The target is Ubiquitin 3 binding protein But2 C-terminal domain-containing protein, from Sordariales, and the binder is an 85-residue minibinder.

Target sequence: MNALLPLLLAAATAPFTLAAPAPAPAQLDARTSPSEILPTTIINHDMSFSSPNVCLHPSASEVSIYKTSSGGGRSVMYSFTYPSIPAGAQCWLELTTTGSTNIVPSTGAQVDVFTQWAAGKCDGVATGNNRNVYLGRLNVPKAGTASWKMTGSSYLTGKIPCPKAGTVENLEVVVAGDSGEASFSQGAGAGLRIMYSS

Starting binder sequence: DDEQLEILEVEISNEAYLVRQLVAYIMYFVRKRRRARGLSDDDEVDEEELMELVMEVIAENPDIQKQLKNILKFGMRILKMIKKL

A model of the two together, with the target as the first chain:
Amino acid sequence: MNALLPLLLAAATAPFTLAAPAPAPAQLDARTSPSEILPTTIINHDMSFSSPNVCLHPSASEVSIYKTSSGGGRSVMYSFTYPSIPAGAQCWLELTTTGSTNIVPSTGAQVDVFTQWAAGKCDGVATGNNRNVYLGRLNVPKAGTASWKMTGSSYLTGKIPCPKAGTVENLEVVVAGDSGEASFSQGAGAGLRIMYSS
Amino acid sequence: DDEQLEILEVEISNEAYLVRQLVAYIMYFVRKRRRARGLSDDDEVDEEELMELVMEVIAENPDIQKQLKNILKFGMRILKMIKKL
């Protein structure tokens, strides 16, 4: 008596799963967006050591980097922690700007991206000499997704197998060349993120 | 190859930046030690005393030692890139 009732209830609940896959043409359109990994830390670094590092709020901040002709300025240091990601997924960097972005020159700025040996620190005078691998140079538009002008490494500049969960990625972004500015919103859908998709 | 030369320029410029930044970082600690000994930033600097303070700062700071190692590593990487050209 009880065994037949659970079987009938299981059959009655099965239509939800069967109905979901059959009529999903809109699901294909909606699923085109990759998932994003947001930074766990964002740190303004004074490249002349005149001021301490400043931690920004990782979920909703404005990143503001610049360089002067004397080589001083502000870079930004990021840390990311990879979540559990499905096997076979690929990861890459994107930098996305909105129309409220301050870019100098107004036609576009360029930034260089490096990996770092260690995470930046917010405790007083911190180092910015953790740069390791040069990843490449981004063309940063007033609005839209930055494009790679050139790459020094395929690591995260193209799609790569995602590092395993718990891996920490430390990066630094700095204005390319002698001088310039890039200020942009950082959060969901904006700023520097590690993207992934299957 | 123009792209490879541009990347090499970035690596060389970054090496110069890392050296400058490391010097500034070392000098921050050197000035701190001189102040602890009652010296001001404006007092004359004996070159032998300065070298001793620099060496003490390097010996006592693992972050500085790692930065020195990284600068040498990047220098070797740059030489390898030049050799390929």

Every structure here is a computed model, and every outcome is a model's score of the predicted interface, not a laboratory measurement.

### Mutant 1: N14E

Does N14E, a substitution in the binder's helix 1, help or hurt predicted binding?

Result: Hurts, by prediction. Binder N14 sits against target F114 and hydrogen-bonds to target R131. E14 keeps F114 and forms a salt bridge with R131, but elsewhere binder E6 loses its salt bridge to target R137 and F74 loses its packing on R131. Perhaps the new charge pair doesn't repay those losses. N14 stays.

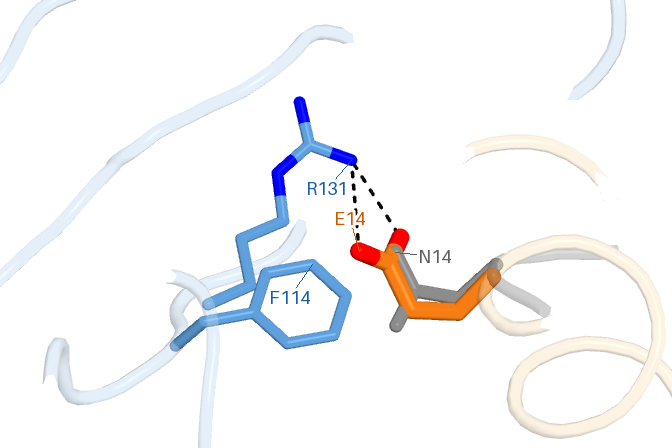
The N14E substitution, with the old side chain in gray, the new one in orange, and target residues F114 and R131 in blue. Each close-up shows one of several predicted models, with close polar atoms joined by dashes; the text follows the consensus of the predictions, so the two can differ.

### Mutant 2: Q21G

Please excuse the basic question, but what does Q21G, also in helix 1, do to predicted affinity for the target?

Result: Raises it, the model says. That may surprise you. Binder Q21 hydrogen-bonds to target H45 and packs against F49 and N129; G21 has no side chain to do any of this and only grazes F49 and G128. Binder R20 gains a hydrogen bond to the backbone of target M47, but the contacts don't really explain the gain. G21 joins the working design.

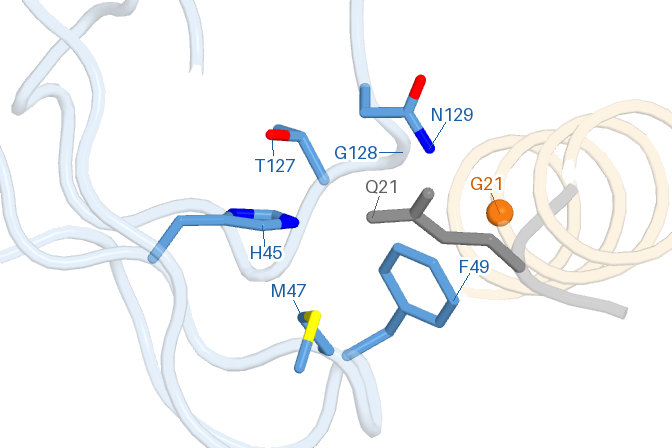
The Q21G substitution beside target residues H45, F49 and N129.

### Mutant 3: Y25I, Y28H, D63E and Q67M

Rate this set, two substitutions in helix 1 and two in helix 3: helps, hurts, or neutral?

Result: Helps, in the model's estimate. Binder Y25 leans on target V125 and T127, while I25 settles on F49, A126 and N129. H28 keeps Y28's contact with V125. D63 has no steady partner, but E63 forms a salt bridge with target K121. M67 keeps Q67's packing on W117 and adds N129. A plausible reason is that greasy side chains suit F49 and W117 better, though the four can't be separated. All four enter the working design.

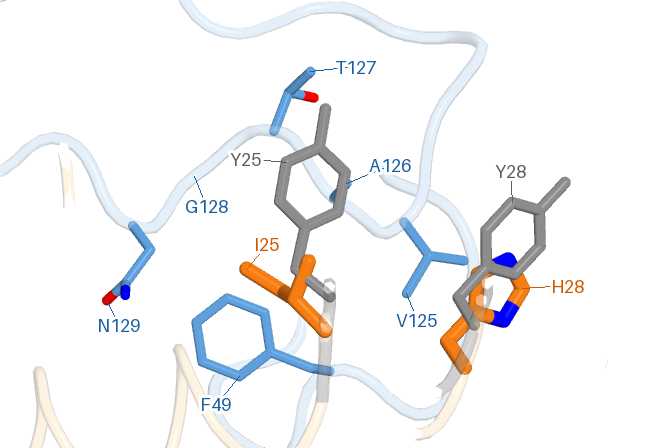
The Y25I and Y28H substitutions near target residues F49, V125, A126 and N129.

### Mutant 4: I25S, M51E, K66G and M67Q

I'm tempted to drop this four-substitution mutant from the panel. Would that mean missing a better binder?

Result: No, drop it; predicted binding declines. S25 is left grazing target A126, where I25 packs on F49, A126 and N129. G66 nearly loses K66's contact with W117, and Q67 keeps W117 but gives up N129. Position 51, in helix 2, touches nothing steadily before or after. The likely cost is lost nonpolar surface, with no single culprit. The working design is unchanged.

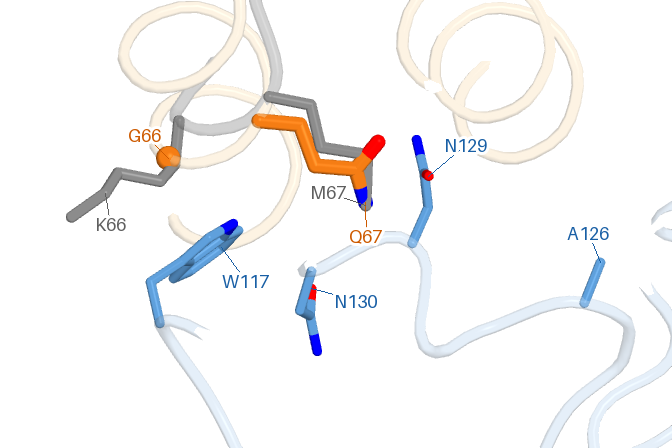
The K66G and M67Q substitutions around target residues W117 and N129.

### Mutant 5: E6K, E11P, N14V and M67I

Up, down, or flat: predicted binding after these four substitutions, three of them in helix 1 and M67I in helix 3?

Result: Down, and by a lot, according to the model. It can't place this mutant reliably, so there are no new contacts to read. In the working design, binder E6 bridges target R137 and K149, N14 meets F114 and R131, M67 covers W117 and N129, and E11 just brushes Y134. K6 would set positive charge against positive charge, which may be part of the trouble, but the blame can't be divided. None is kept.

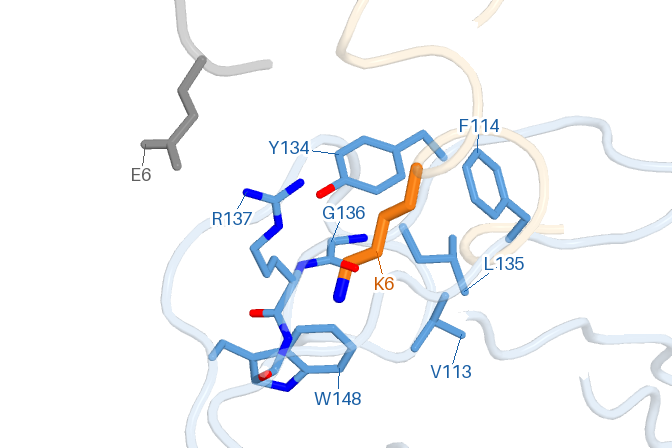
The E6K substitution laid onto the earlier design's pose, near target residues R137 and Y134.

### Mutant 6: G21Q and M67Q

Does the variant carrying G21Q and M67Q outperform the working design at predicted binding?

Result: No, it underperforms in the model. Yet look at what it gains. Q21 hydrogen-bonds to the backbone of target M47 and S48 and packs on F49 and N129; Q67 hydrogen-bonds to N129 and to the backbone of A126. What goes missing is M67's packing on W117, although binder N70 now packs there. Perhaps polar glutamine is a poorer match for that aromatic ring. The working design keeps G21 and M67.

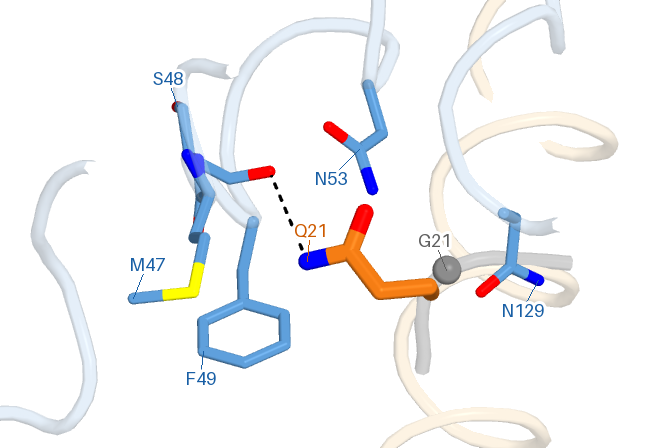
The G21Q substitution beside target residues M47, S48, F49 and N129.

### Mutant 7: N14D, G21Q, K66I and N70W

Do these four substitutions, two in helix 1 and two in helix 3, help or hurt predicted binding?

Result: They hurt, severely, by prediction. Again the model finds no dependable placement. Before the change, N14 holds target F114 and R131, K66 packs on W117, and G21 and N70 make only light contact. With no trustworthy new contacts, the cause stays open and no substitution can be singled out. All four are set aside.

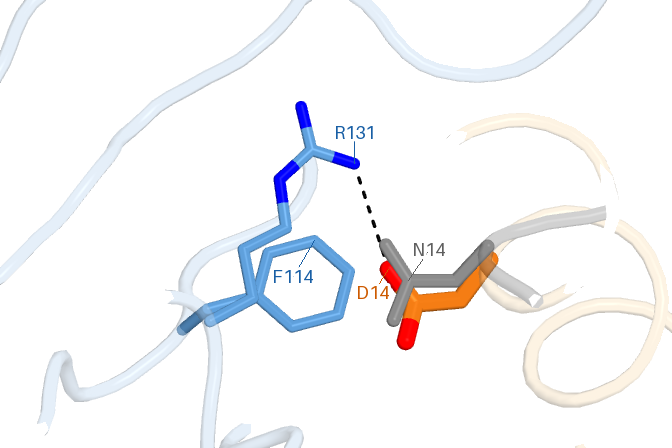
The N14D substitution facing target residues F114 and R131.

### Mutant 8: I7V, V10Y, E11D and G21Y

Another basic question: what do these four helix 1 substitutions do to predicted affinity for the target?

Result: They reduce it sharply, in the model's view, and the placement is unreliable once more. In the working design, binder I7 packs on target Y134 and M150, V10 packs on Y134, and E11 and G21 touch the target lightly. Two of the newcomers are bulky tyrosines, so crowding is a fair suspicion, but only that. The working design stands.

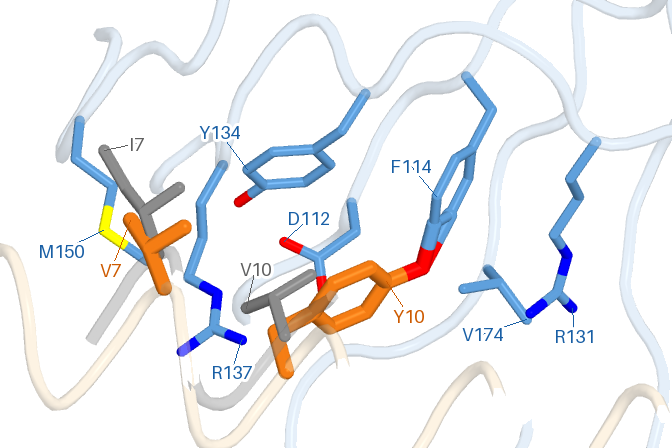
The I7V and V10Y substitutions near target residues Y134 and M150.

### Mutant 9: N70H

Rate N70H, a single substitution in helix 3: helps, hurts, or neutral?

Result: Neutral, as predicted. Binder N70 only skims target W117, while H70 packs on W117 and N132 and hydrogen-bonds to the backbone of R131. Meanwhile M67 loses N129 and F74 loses R131, though N14 now packs on R131. The gains and losses may simply cancel. N70 remains.

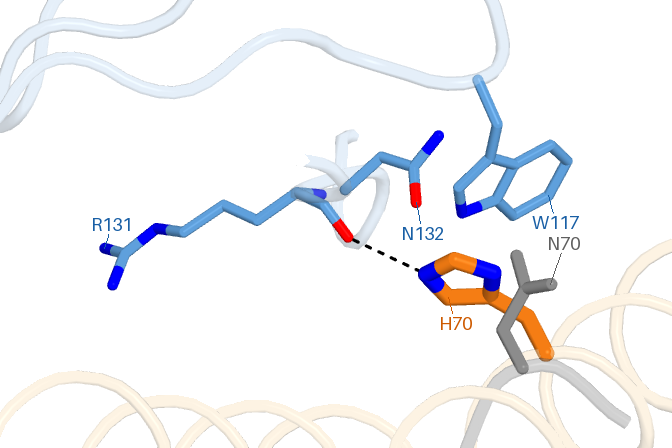
The N70H substitution among target residues W117, R131 and N132.

### Mutant 10: N14D and F74Y

I'm tempted to drop the N14D and F74Y pair from the panel. Would that mean missing a better binder?

Result: No, it is predicted to bind about the same. D14 keeps target F114 and trades N14's hydrogen bond to R131 for a salt bridge. Y74, in helix 3, keeps N132 but lets go of R131. Binder N70 and R77 pick up hydrogen bonds to the backbone of R131 and N132, respectively. These extra contacts bring no visible benefit, and the contacts don't say why. Neither substitution is carried forward.

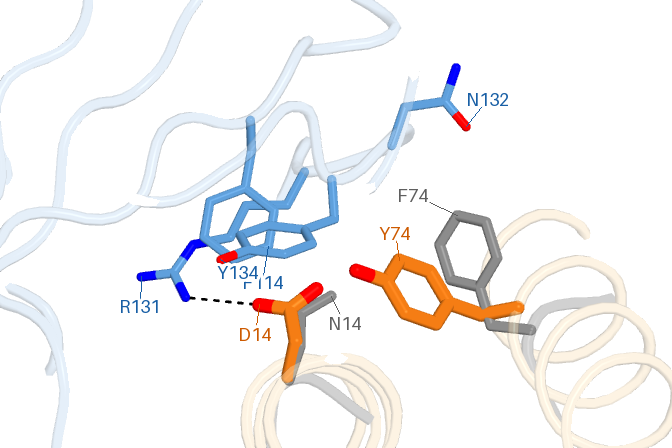
The N14D and F74Y substitutions near target residues F114, R131 and N132.

### Mutant 11: L22S and F74Y

Up, down, or flat: predicted binding after L22S in helix 1 and F74Y in helix 3?

Result: Up, says the model. Position 22 barely touches target N129 with either side chain. Y74 again keeps N132 and gives up R131. Elsewhere, binder E11 packs on Y134, and N70 packs on W117 and hydrogen-bonds to the backbone of R131. Is serine the reason? F74Y was also in the previous, neutral mutant, but there it came with N14D, so the credit stays shared. Both substitutions join the working design.

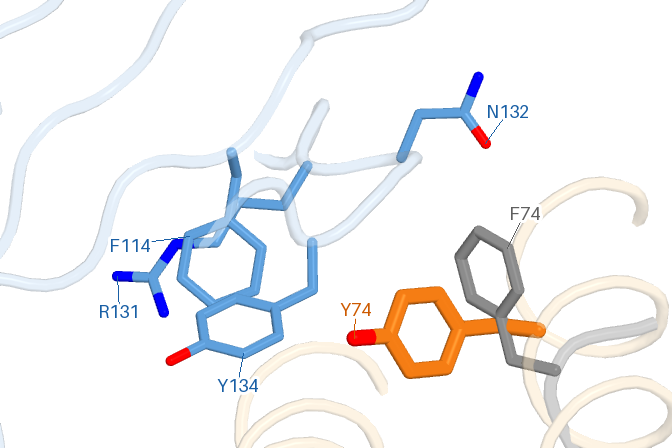
The F74Y substitution beside target residues R131 and N132.

### Mutant 12: N70H

Does the N70H variant, now built on the updated design, outperform it at predicted binding?

Result: No, the model has them performing alike. N70 already packs on target W117 and hydrogen-bonds to the backbone of R131. H70 does both and adds only packing on N132. With so little changed, a flat result is unsurprising. N70 stays.

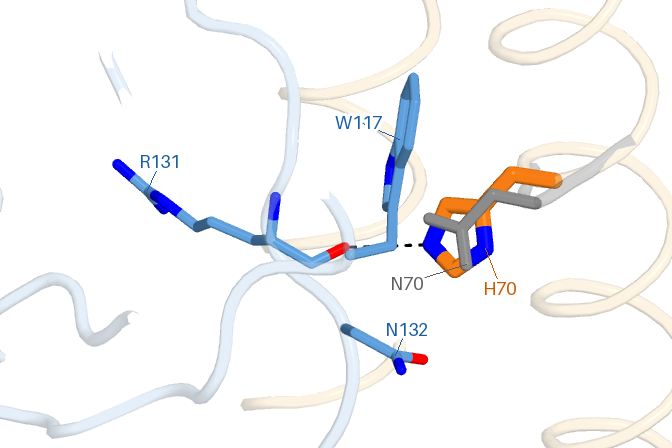
The N70H substitution in the updated design, with target residues W117, R131 and N132.

### Mutant 13: E3R

Does E3R, near the start of helix 1, help or hurt predicted binding?

Result: Neither, by prediction. Both side chains pack on target M150. R3 also comes close to K149, another positive charge, yet the model registers no clear penalty. E3 is retained.

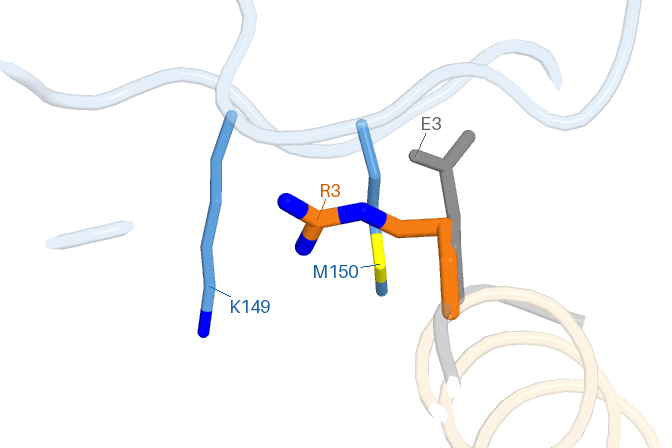
The E3R substitution near target residues K149 and M150, with the old binder laid onto the new pose.

### Mutant 14: V10Y and F29I

What does the pairing of V10Y and F29I, both in helix 1, do to predicted affinity for the target?

Result: Reduces it, in the model. Y10 actually gains contacts: it hydrogen-bonds to target D112 and packs on D112, F114 and Y134, where V10 has Y134 alone. I29 loses F29's faint touch on A126. The contacts don't account for the decline, and the pair can't be split. Both originals stay.

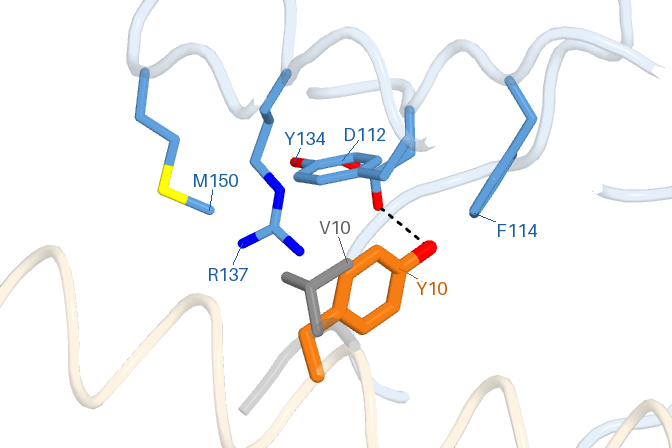
The V10Y substitution among target residues D112, F114 and Y134.

### Mutant 15: L18E, A24F, K73S and R77F

Rate this set, two substitutions in helix 1 and two in helix 3: helps, hurts, or neutral?

Result: Hurts, and heavily, by prediction. The binder's pose shifts. E18 keeps the backbone hydrogen bond to target N129 and adds contacts with R131, and F24 keeps F49 and adds V125. On helix 3, though, F77 loses both of R77's hydrogen bonds to N132, S73 loses a light touch there, and Y74 lets go of N132 too. Nonpolar phenylalanine can't replace arginine's hydrogen bonds, which may contribute. The working design is unchanged.

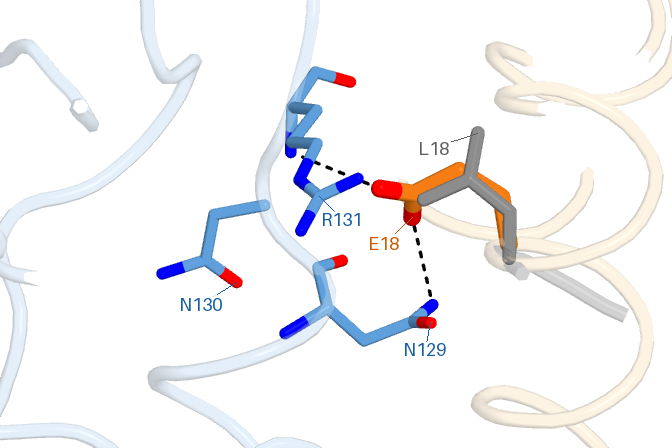
The L18E substitution near target residues N129 and R131.

### Mutant 16: I7L, E11F, N14Y and Y17I

I'm tempted to drop this helix 1 foursome from the panel. Would that mean missing a better binder?

Result: No, drop it; predicted binding falls steeply, and the pose shifts. Y14 still reaches R131 but loses target F114. I17 loses Y17's hydrogen bond to H45 and its packing on M47, and merely grazes F49 and R131. L7 gives up G152, while F11 holds Y134. Isoleucine has no polar group to offer H45, a probable part of the cost. None is adopted.

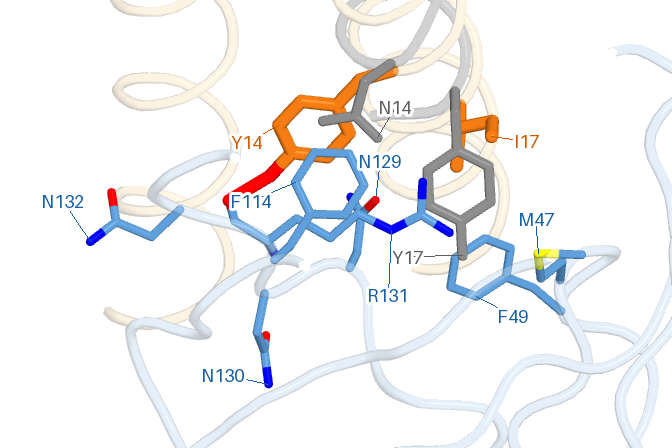
The N14Y and Y17I substitutions near target residues M47, F49, F114 and R131.

### What this target wants from a binder

The overall best is the working design from mutant 11, predicted to be far better than the start. It carries Q21G, L22S, Y25I, Y28H, D63E, Q67M and F74Y.

Final binder sequence: DDEQLEILEVEISNEAYLVRGSVAIIMHFVRKRRRARGLSDDDEVDEEELMELVMEVIAENPEIQKMLKNILKYGMRILKMIKKL

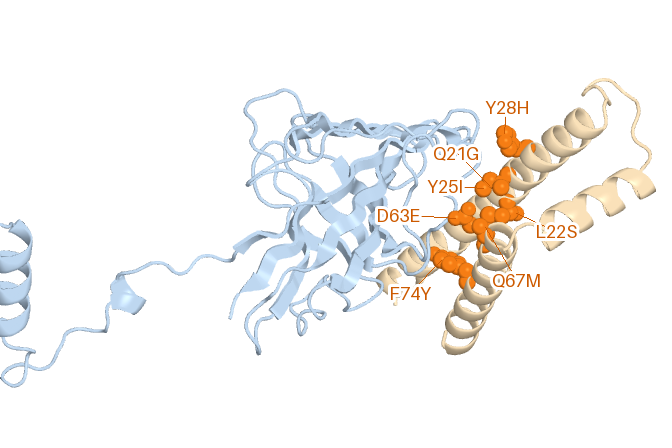
The whole final complex, with the target in pale blue, the binder in pale orange, and the side chains that differ from the start as orange spheres.

So what do the predictions favor? On helix 1, keep acidic E6 facing target R137 and K149, and modest nonpolar side chains at 7 and 10 against Y134 and M150; tyrosine at 10 appears only in losing mutants, always with company. Asparagine suits position 14: glutamate alone is worse, while aspartate is neutral alongside F74Y. Keep Y17 for H45, M47 and F49. Glycine at 21 is the clearest single gain, and isoleucine at 25 looks sound beside F49 and A126.

On helix 3, the predictions favor glutamate at 63 for K121, methionine at 67 for W117, and R77 for N132. Position 70 takes asparagine or histidine equally well, and position 3 tolerates either charge. The benefit of S22 and Y74 is known only as a pair.

What should you avoid? Be wary of positive charge at 6, polar replacements at 25 and 67, and loss of R77, remembering that each was tested only in company. And don't simply count contacts: several mutants gain them and still score no better.